Minibinder design against Elstera SdhE

The target was the FAD assembly factor SdhE from Elstera, or possibly one domain of it. SdhE proteins help attach the flavin cofactor to succinate dehydrogenase.

Target sequence: MTDDLTTRRKRILFQARHRGTKEADLLIGRFVEAHLDGFSVAELDALEAVMAEQDLDLVAWIIGGVTPPEASNTPMLARIIAHHRAA

Starting 92-residue minibinder: PPPVSEEEKERIKRLILKALDKIPGVSEEKKERVVEALFRFAEDRPSSLRLLGDIAYLVNRGKISANAFKKIIRLELEYDPEGELYREVFEQ

Backbone model:
Amino acid sequence: MTDDLTTRRKRILFQARHRGTKEADLLIGRFVEAHLDGFSVAELDALEAVMAEQDLDLVAWIIGGVTPPEASNTPMLARIIAHHRAA
Amino acid sequence: PPPVSEEEKERIKRLILKALDKIPGVSEEKKERVVEALFRFAEDRPSSLRLLGDIAYLVNRGKISANAFKKIIRLELEYDPEGELYREVFEQ
């Protein structure tokens, strides 16, 4: 069953804010808050794929300076990393 | 997630203190203050405290640099008034 985009965006925002670790909540939540309304379906798909990664990995990649492995090093993850580098 | 036992807390503290040793110019007193603050901000979130231990482990293994660890600590201490503790410990 396919959610409409409004419902999908609300779910994604809730999930981004409630990952269960303070670090990931802040890193993913802030990016999603800033960009979510402008995302296409393809971008939402890419975002959800990044959100499926483990919190330790996300923290290490986004702010810890660890290079993501090739399989995880997507354009969407690169956008999240750039967001926090510019802030 | 289950509460962090006192034994696990002590292990996490040792990991964080060891990781802080990689940051030059930080007194032992300042390291203890940072540990206390990190635990205070994670006290109701067992997953957050365990994540801090995992991050410290990666720092100790050289996977996360000392400079990156400072950035992660700044993120953790964001609720400290305007980052005063972070600045006092790492920038002065």

The site spanned two stretches of the target. One ran from loop residues Gly20 and Thr21 into a helix bearing Lys22, Glu23, Asp25, Leu26, Leu27 and Arg30. The other comprised helical Asp55, Leu56, Val59, Ala60 and Ile63, followed by a loop from Gly64 to Val66.

All structures and outcomes here were computed, and none was checked by experiment. Each trial made substitutions in the template, the best binder design up to that point, and was compared with it.

Trial 1, Leu58→Tyr + Ser65→Pro, scored far below the template, then the starting design. On binder helix 3, tyrosine lay against target Leu56 as leucine had, while loop position 65 only grazed target Gly64 before and after. These unchanged contacts did not explain the drop.

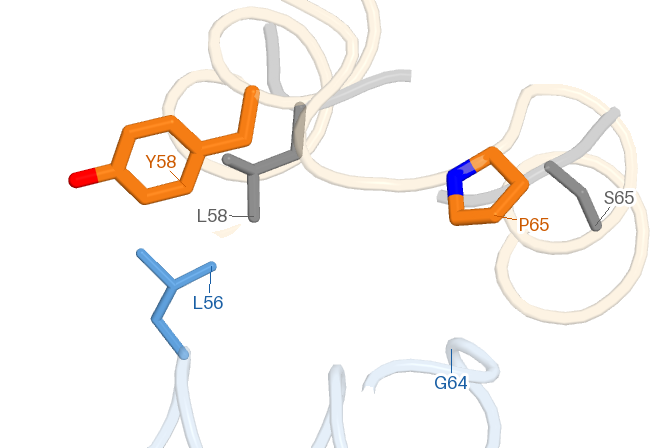
Leu58→Tyr + Ser65→Pro beside target Leu56 and Gly64, with old side chains gray, new ones orange and target residues blue. The close-ups each come from a single predicted structure, whose polar contacts are dashed; the text follows the consensus of the predictions, so the two can differ.

In trial 2, Asp54→Pro + Ile72→Leu + Glu76→Gln came out far below the template. Pro54 still touched target Leu56, but proline lacks a backbone NH and may have strained helix 3, where binder Leu58 lost its contact with that residue. On helix 4, Leu72 kept target Ile63 but traded Val59 for Glu23. Gln76 hydrogen-bonded to target Glu23, giving up the glutamate's backbone hydrogen bond with target Lys22.

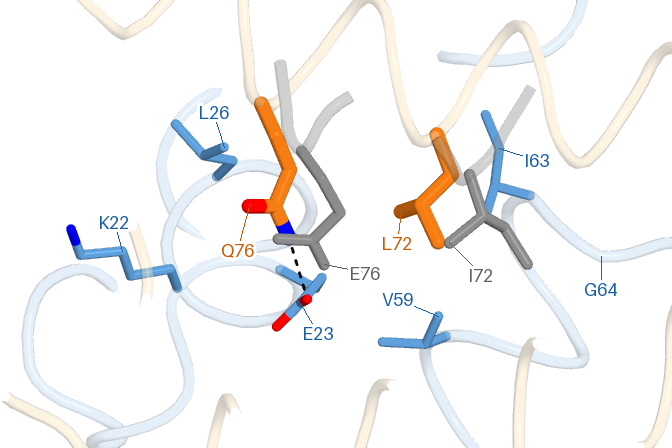
Ile72→Leu + Glu76→Gln with target Lys22, Glu23, Val59 and Ile63.

Leu58→Tyr + Ile72→Val, trial 3, scored below the template. Tyr58 again rested on target Leu56. Valine, one carbon shorter than isoleucine, reached target Ile63 but no longer Val59. Thinner hydrophobic packing may have contributed, although the tyrosine could also have been responsible.

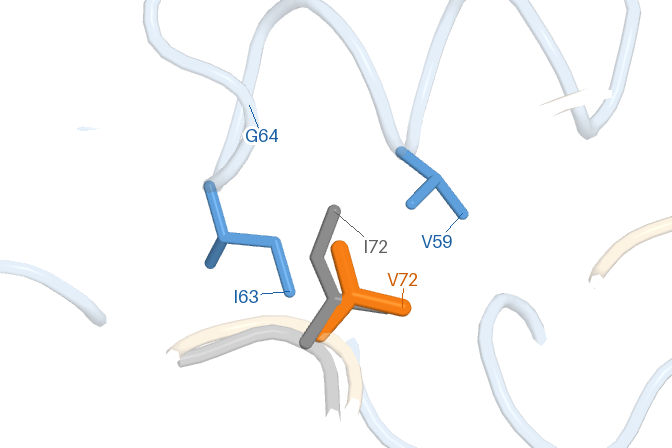
Ile72→Val with target Val59, Ile63 and Gly64.

Trial 4 introduced Arg45→Glu + Ser47→Gly + Ala68→Gly and scored above the template. Arg45, in a binder loop, had scarcely reached target Lys22, whereas glutamate settled against both Gly20 and Lys22 of the target. An acid plausibly suited the lysine better than another positive charge. Position 47 on helix 3 stayed marginal to the interface, and position 68 on helix 4 eased away from target Gly64.

Binder Phe41, on helix 2, also gained contacts with target Lys22 and Glu23, including a backbone hydrogen bond to the lysine, while binder Glu76 lost its own. No one substitution could take the credit, and all three were carried into the new template.

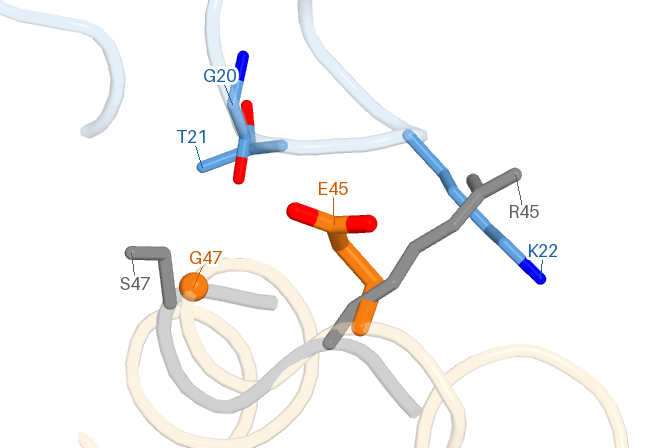
Arg45→Glu + Ser47→Gly with target Gly20, Thr21 and Lys22.

With Asp44→Lys + Glu78→Leu, trial 5 fell below the template. Binder Asp44, in the loop, had formed a salt bridge with target Lys22, and binder Glu78, on helix 4, another with target Arg30. Neither replacement made a lasting contact, suggesting that at least one of these charge pairs mattered.

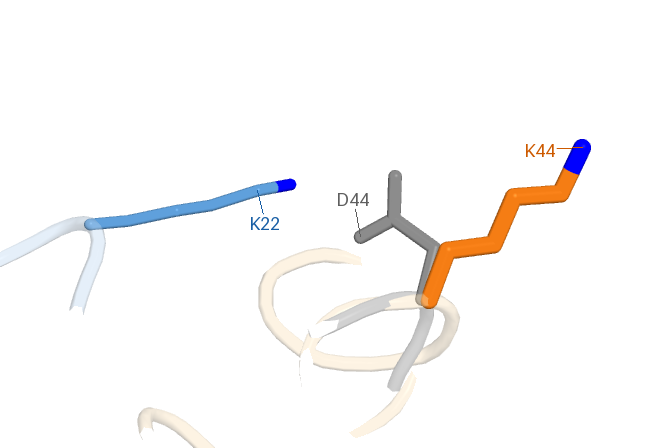
Asp44→Lys beside target Lys22.

Trial 6, Ile72→Lys + Tyr79→Val, landed far below the template. No reliable complex was predicted, so there were no new contacts to inspect. Binder Ile72 had covered target Val59 and Gly64, and loop residue Tyr79 had lain on target Leu26 and Arg30. A charge on that nonpolar patch, or the loss of the aromatic ring, could have been costly.

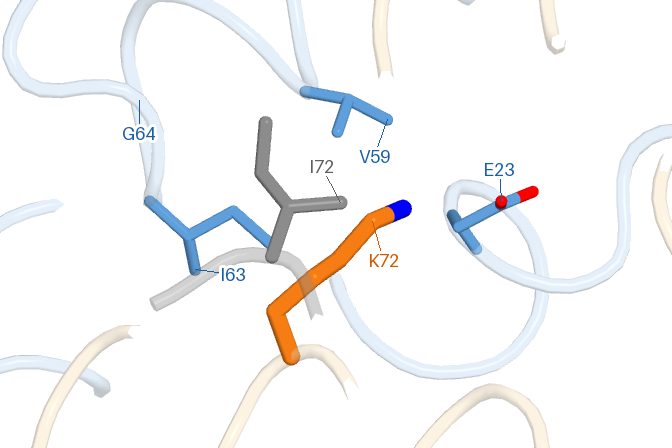
Ile72→Lys with target Glu23, Val59, Ile63 and Gly64.

For trial 7, Phe41→Trp + Leu75→Gln gave a design that scored below the template. Tryptophan kept the contacts with target Lys22 and Glu23 but lost Leu26. On helix 4, Gln75 retained target Leu26 and Leu27 and added Ile63, yet a polar amide was probably a poorer partner than leucine for these hydrocarbon side chains.

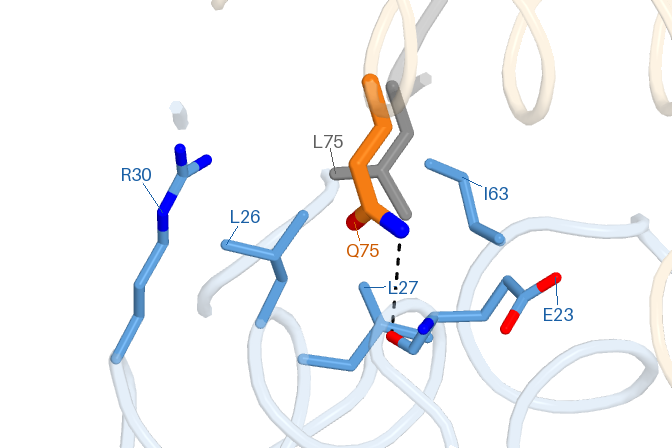
Leu75→Gln with target Leu26, Leu27 and Ile63.

Leu51→His + Glu76→Asn put trial 8 below the template. Binder Leu51, on helix 3, had touched target Thr21, Glu23 and Leu56. Histidine added target Asp55 and Val59 and hydrogen-bonded to Glu23 and the Leu56 backbone, while Asn76 bonded to target Lys22 and Glu23. Binder Phe41, however, lost its hydrogen bond and much of its packing. The new polar contacts may not have repaid that loss or the cost of shedding water.

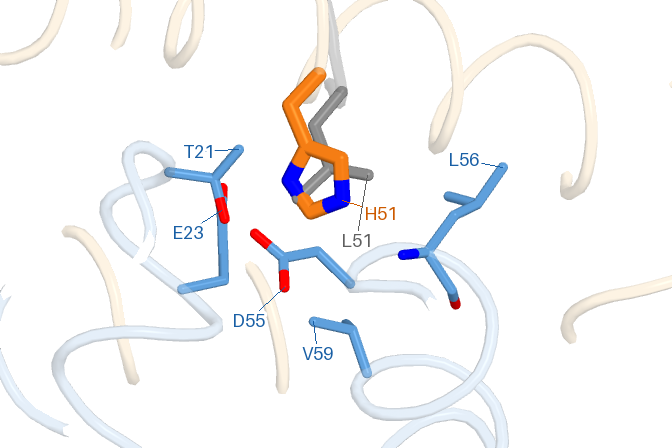
Leu51→His with target Thr21, Glu23, Asp55, Leu56 and Val59.

Trial 9 combined Glu45→Asp + Lys63→Ala + Glu78→Asp and scored far below the template. Both acids kept their charge but became shorter: Asp45 lost target Gly20, and Asp78 no longer bridged to target Arg30. Binder loop position 63 only brushed target Val66 either way. Reach therefore seemed to matter as well as charge.

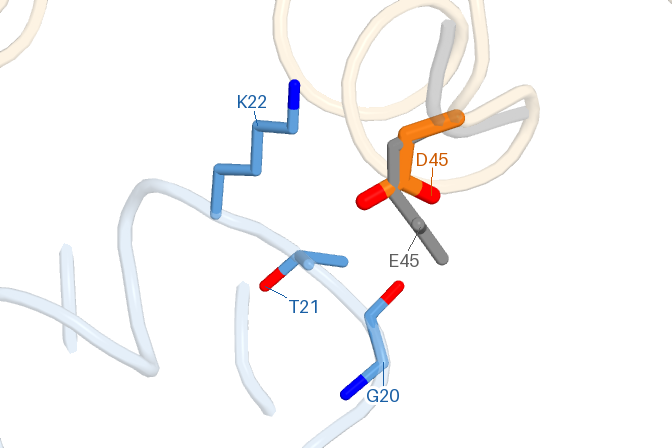
Glu45→Asp with target Gly20, Thr21 and Lys22.

In trial 10, Leu51→Ser + Lys63→Ile also finished far below the template. Serine kept target Thr21 and hydrogen-bonded to Glu23, but lost the packing on Leu56, and binder Phe41 came away from target Glu23 and Leu26. With position 63 still peripheral, the missing leucine bulk was the likelier cause.

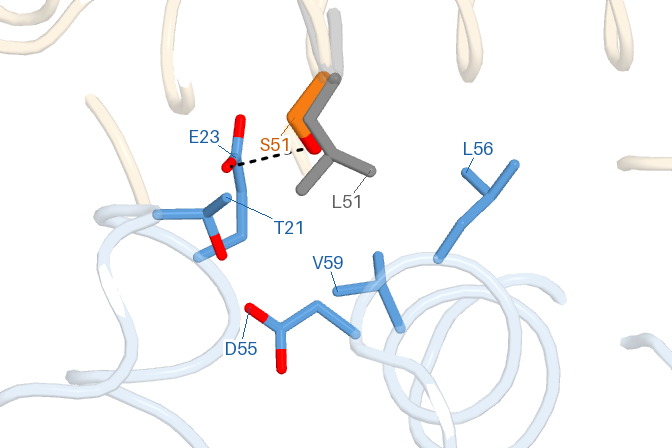
Leu51→Ser with target Thr21, Glu23 and Leu56.

Trial 11, Leu51→Phe + Ile72→Lys + Glu78→Gln, scored far below the template. The binder could not be placed with confidence. The substitutions enlarged the side chain between target Thr21 and Leu56, put a charge where target Val59 had been covered, and neutralized the partner of target Arg30. Both designs with binder Lys72 lacked a dependable placement, though each had other changes.

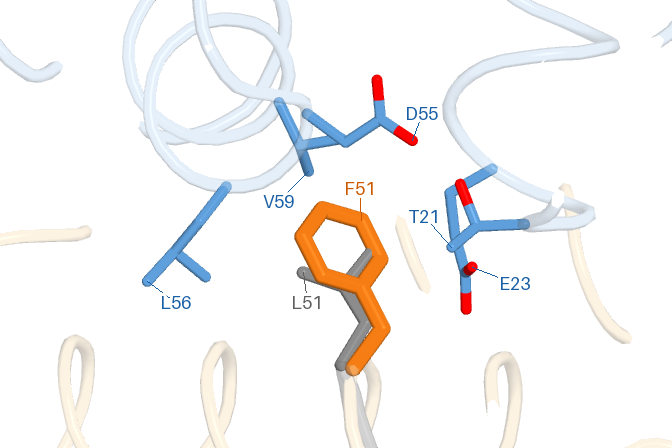
Leu51→Phe with target Thr21, Glu23, Leu56 and Val59.

Phe41→Ala + Asp44→Tyr + Leu51→Tyr left trial 12 far below the template. Again the predicted arrangement was unreliable. The binder had given up the ring lying on target Lys22, Glu23 and Leu26 and the acid paired with that lysine, while tyrosine may have crowded position 51. Any of these could have sufficed.

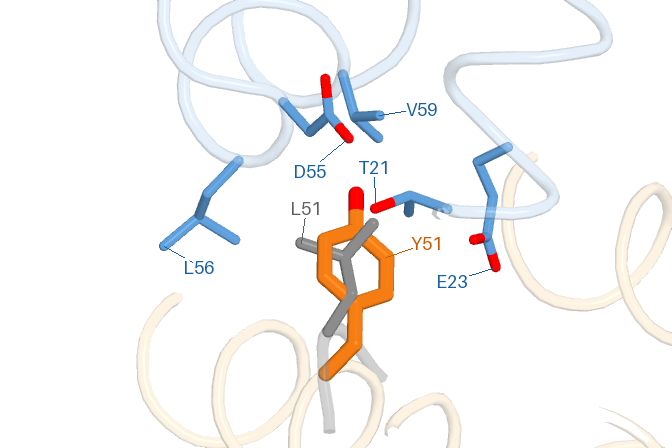
Leu51→Tyr with target Thr21, Glu23, Asp55 and Leu56.

Trial 13 made Lys71→Arg + Glu76→Ala, both on helix 4, and scored above the template. Lys71 had hardly touched target Ile63, whereas arginine hydrogen-bonded to its backbone. Glu76 had pressed against the like charge of target Glu23, and alanine made no steady contact. Binder Leu51 also picked up target Asp55. The new bond, the relieved repulsion or both probably helped, and the pair joined the template.

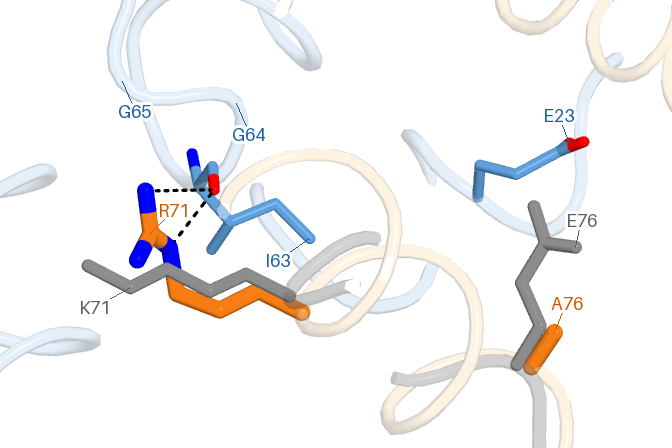
Lys71→Arg + Glu76→Ala with target Glu23, Ile63, Gly64 and Gly65.

The trial 14 design, Leu58→Met + Ile64→Lys, scored far below the template. It yielded no trustworthy binding geometry. Binder Leu58 had rested on target Leu56, and loop residue Ile64 on target Ala60 and Gly64. Lysine would have had little there to offset its charge, though the flexible methionine may have contributed.

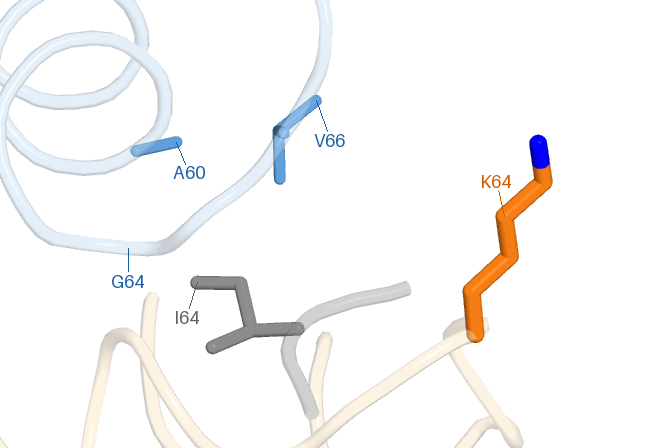
Ile64→Lys, laid onto the earlier design's pose, with target Ala60, Gly64 and Val66.

Glu45→Gln + Ile64→Met, trial 15, scored about level with the template. Glutamine kept target Lys22 and lost Gly20, while removing a like charge near target Asp25. Methionine preserved the contacts with target Ala60 and Gly64 and extended to Val66. Both replacements appeared tolerated, unless their effects cancelled, and the template was retained.

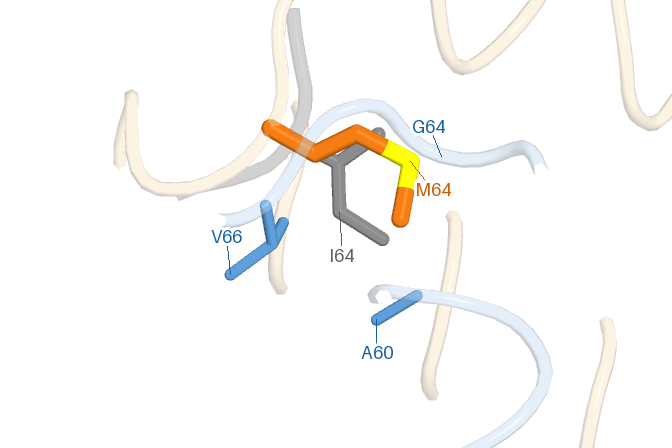
Ile64→Met with target Ala60, Gly64 and Val66.

In trial 16, Asp44→Arg + Leu51→Tyr scored far below the template. Its placement on the target was too uncertain to read. Arginine replaced the salt-bridge partner of target Lys22 with a like charge, and tyrosine had to fit among target Thr21, Glu23, Asp55 and Leu56. Every design with phenylalanine or tyrosine at position 51 had behaved this way, consistent with limited room.

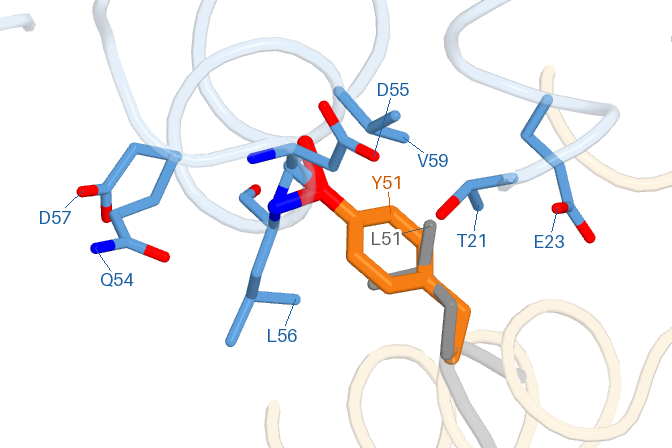
Leu51→Tyr with target Thr21, Glu23, Asp55, Leu56 and Val59.

Trial 17, Gly47→Ser + Gly68→Ala + Ala76→Glu, restored three starting residues and ended far below the template. Ser47 remained marginal, Ala68 again met target Gly64, and Glu76 returned beside target Glu23, whose contact with binder Phe41 was lost. Renewed repulsion was plausible, but the template from trial 4 had also carried Glu76, so the two glycines may have mattered too.

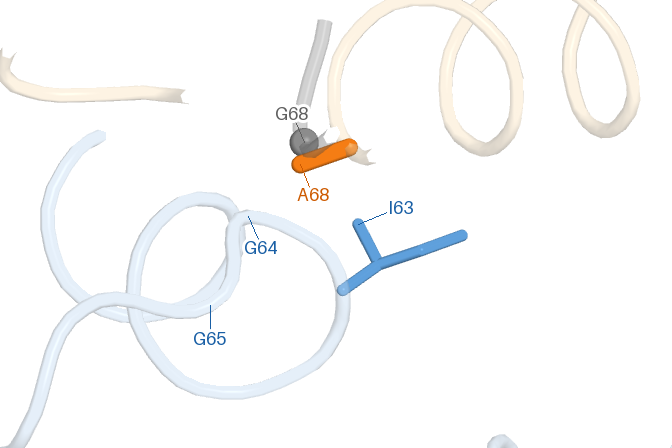
Gly68→Ala with target Ile63, Gly64 and Gly65.

Ser48→Glu + Leu51→Ile, in trial 18, scored below the template. On helix 3, Glu48 kept serine's hydrogen bond to the backbone of target Lys22 but brought a negative charge near target Glu23. Isoleucine held target Thr21 and Leu56 while losing Glu23 and Asp55. Binder Glu43 also took over the salt bridge to target Lys22 from Asp44. Repulsion and altered side-chain shape were both possible causes.

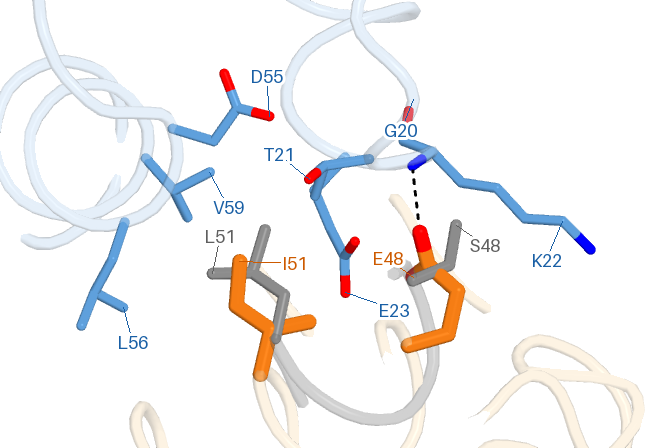
Ser48→Glu + Leu51→Ile with target Thr21, Lys22, Glu23, Asp55 and Leu56.

The best design overall was that of trial 13, carrying Arg45→Glu + Ser47→Gly + Ala68→Gly + Lys71→Arg + Glu76→Ala. It scored far above the starting design, and its interface was predicted with confidence.

Final sequence: PPPVSEEEKERIKRLILKALDKIPGVSEEKKERVVEALFRFAEDEPGSLRLLGDIAYLVNRGKISANGFKRIIRLALEYDPEGELYREVFEQ

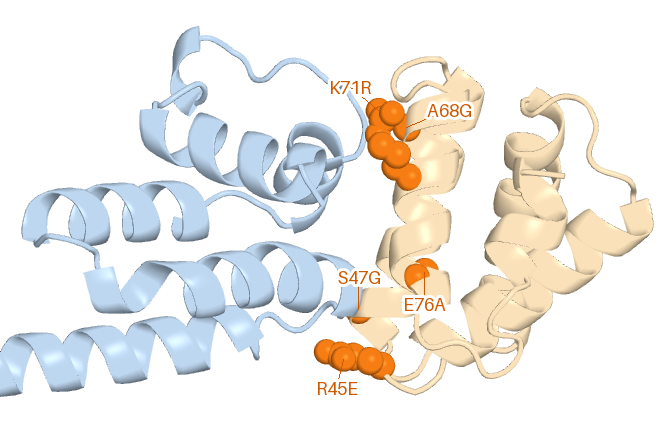
The whole final complex, with the target pale blue, the binder pale orange and side chains that differ from the start as orange spheres.

Since substitutions always came in groups, the preferences at single positions remained inferences. The predictions favored a largely aliphatic binder surface: Leu51 between target Thr21 and Leu56, Leu58 on target Leu56, Ile72 on target Val59 and Ile63, and Leu75 on target Leu26, Leu27 and Ile63. Isoleucine or methionine suited binder position 64, over target Ala60 and Gly64, and binder Phe41 covered target Lys22, Glu23 and Leu26.

Around that surface, they favored well-placed polar partners. Target Lys22 took a salt bridge from binder Asp44, a backbone hydrogen bond from Ser48, and packing from glutamate or glutamine at position 45. Target Arg30 paired with binder Glu78 and Tyr79, and the backbone of target Ile63 with binder Arg71. The best design also had glycines at positions 47 and 68 and a small, neutral alanine at 76.

The predictions argued against binder acids at 48 or 76 near target Glu23, positive charges at 44 or 45 near target Lys22, lysine at 64 or 72, and a shortened or neutralized side chain at 78. At position 51, designs with smaller, aromatic or differently branched residues all scored below their leucine-bearing templates, even when they gained hydrogen bonds.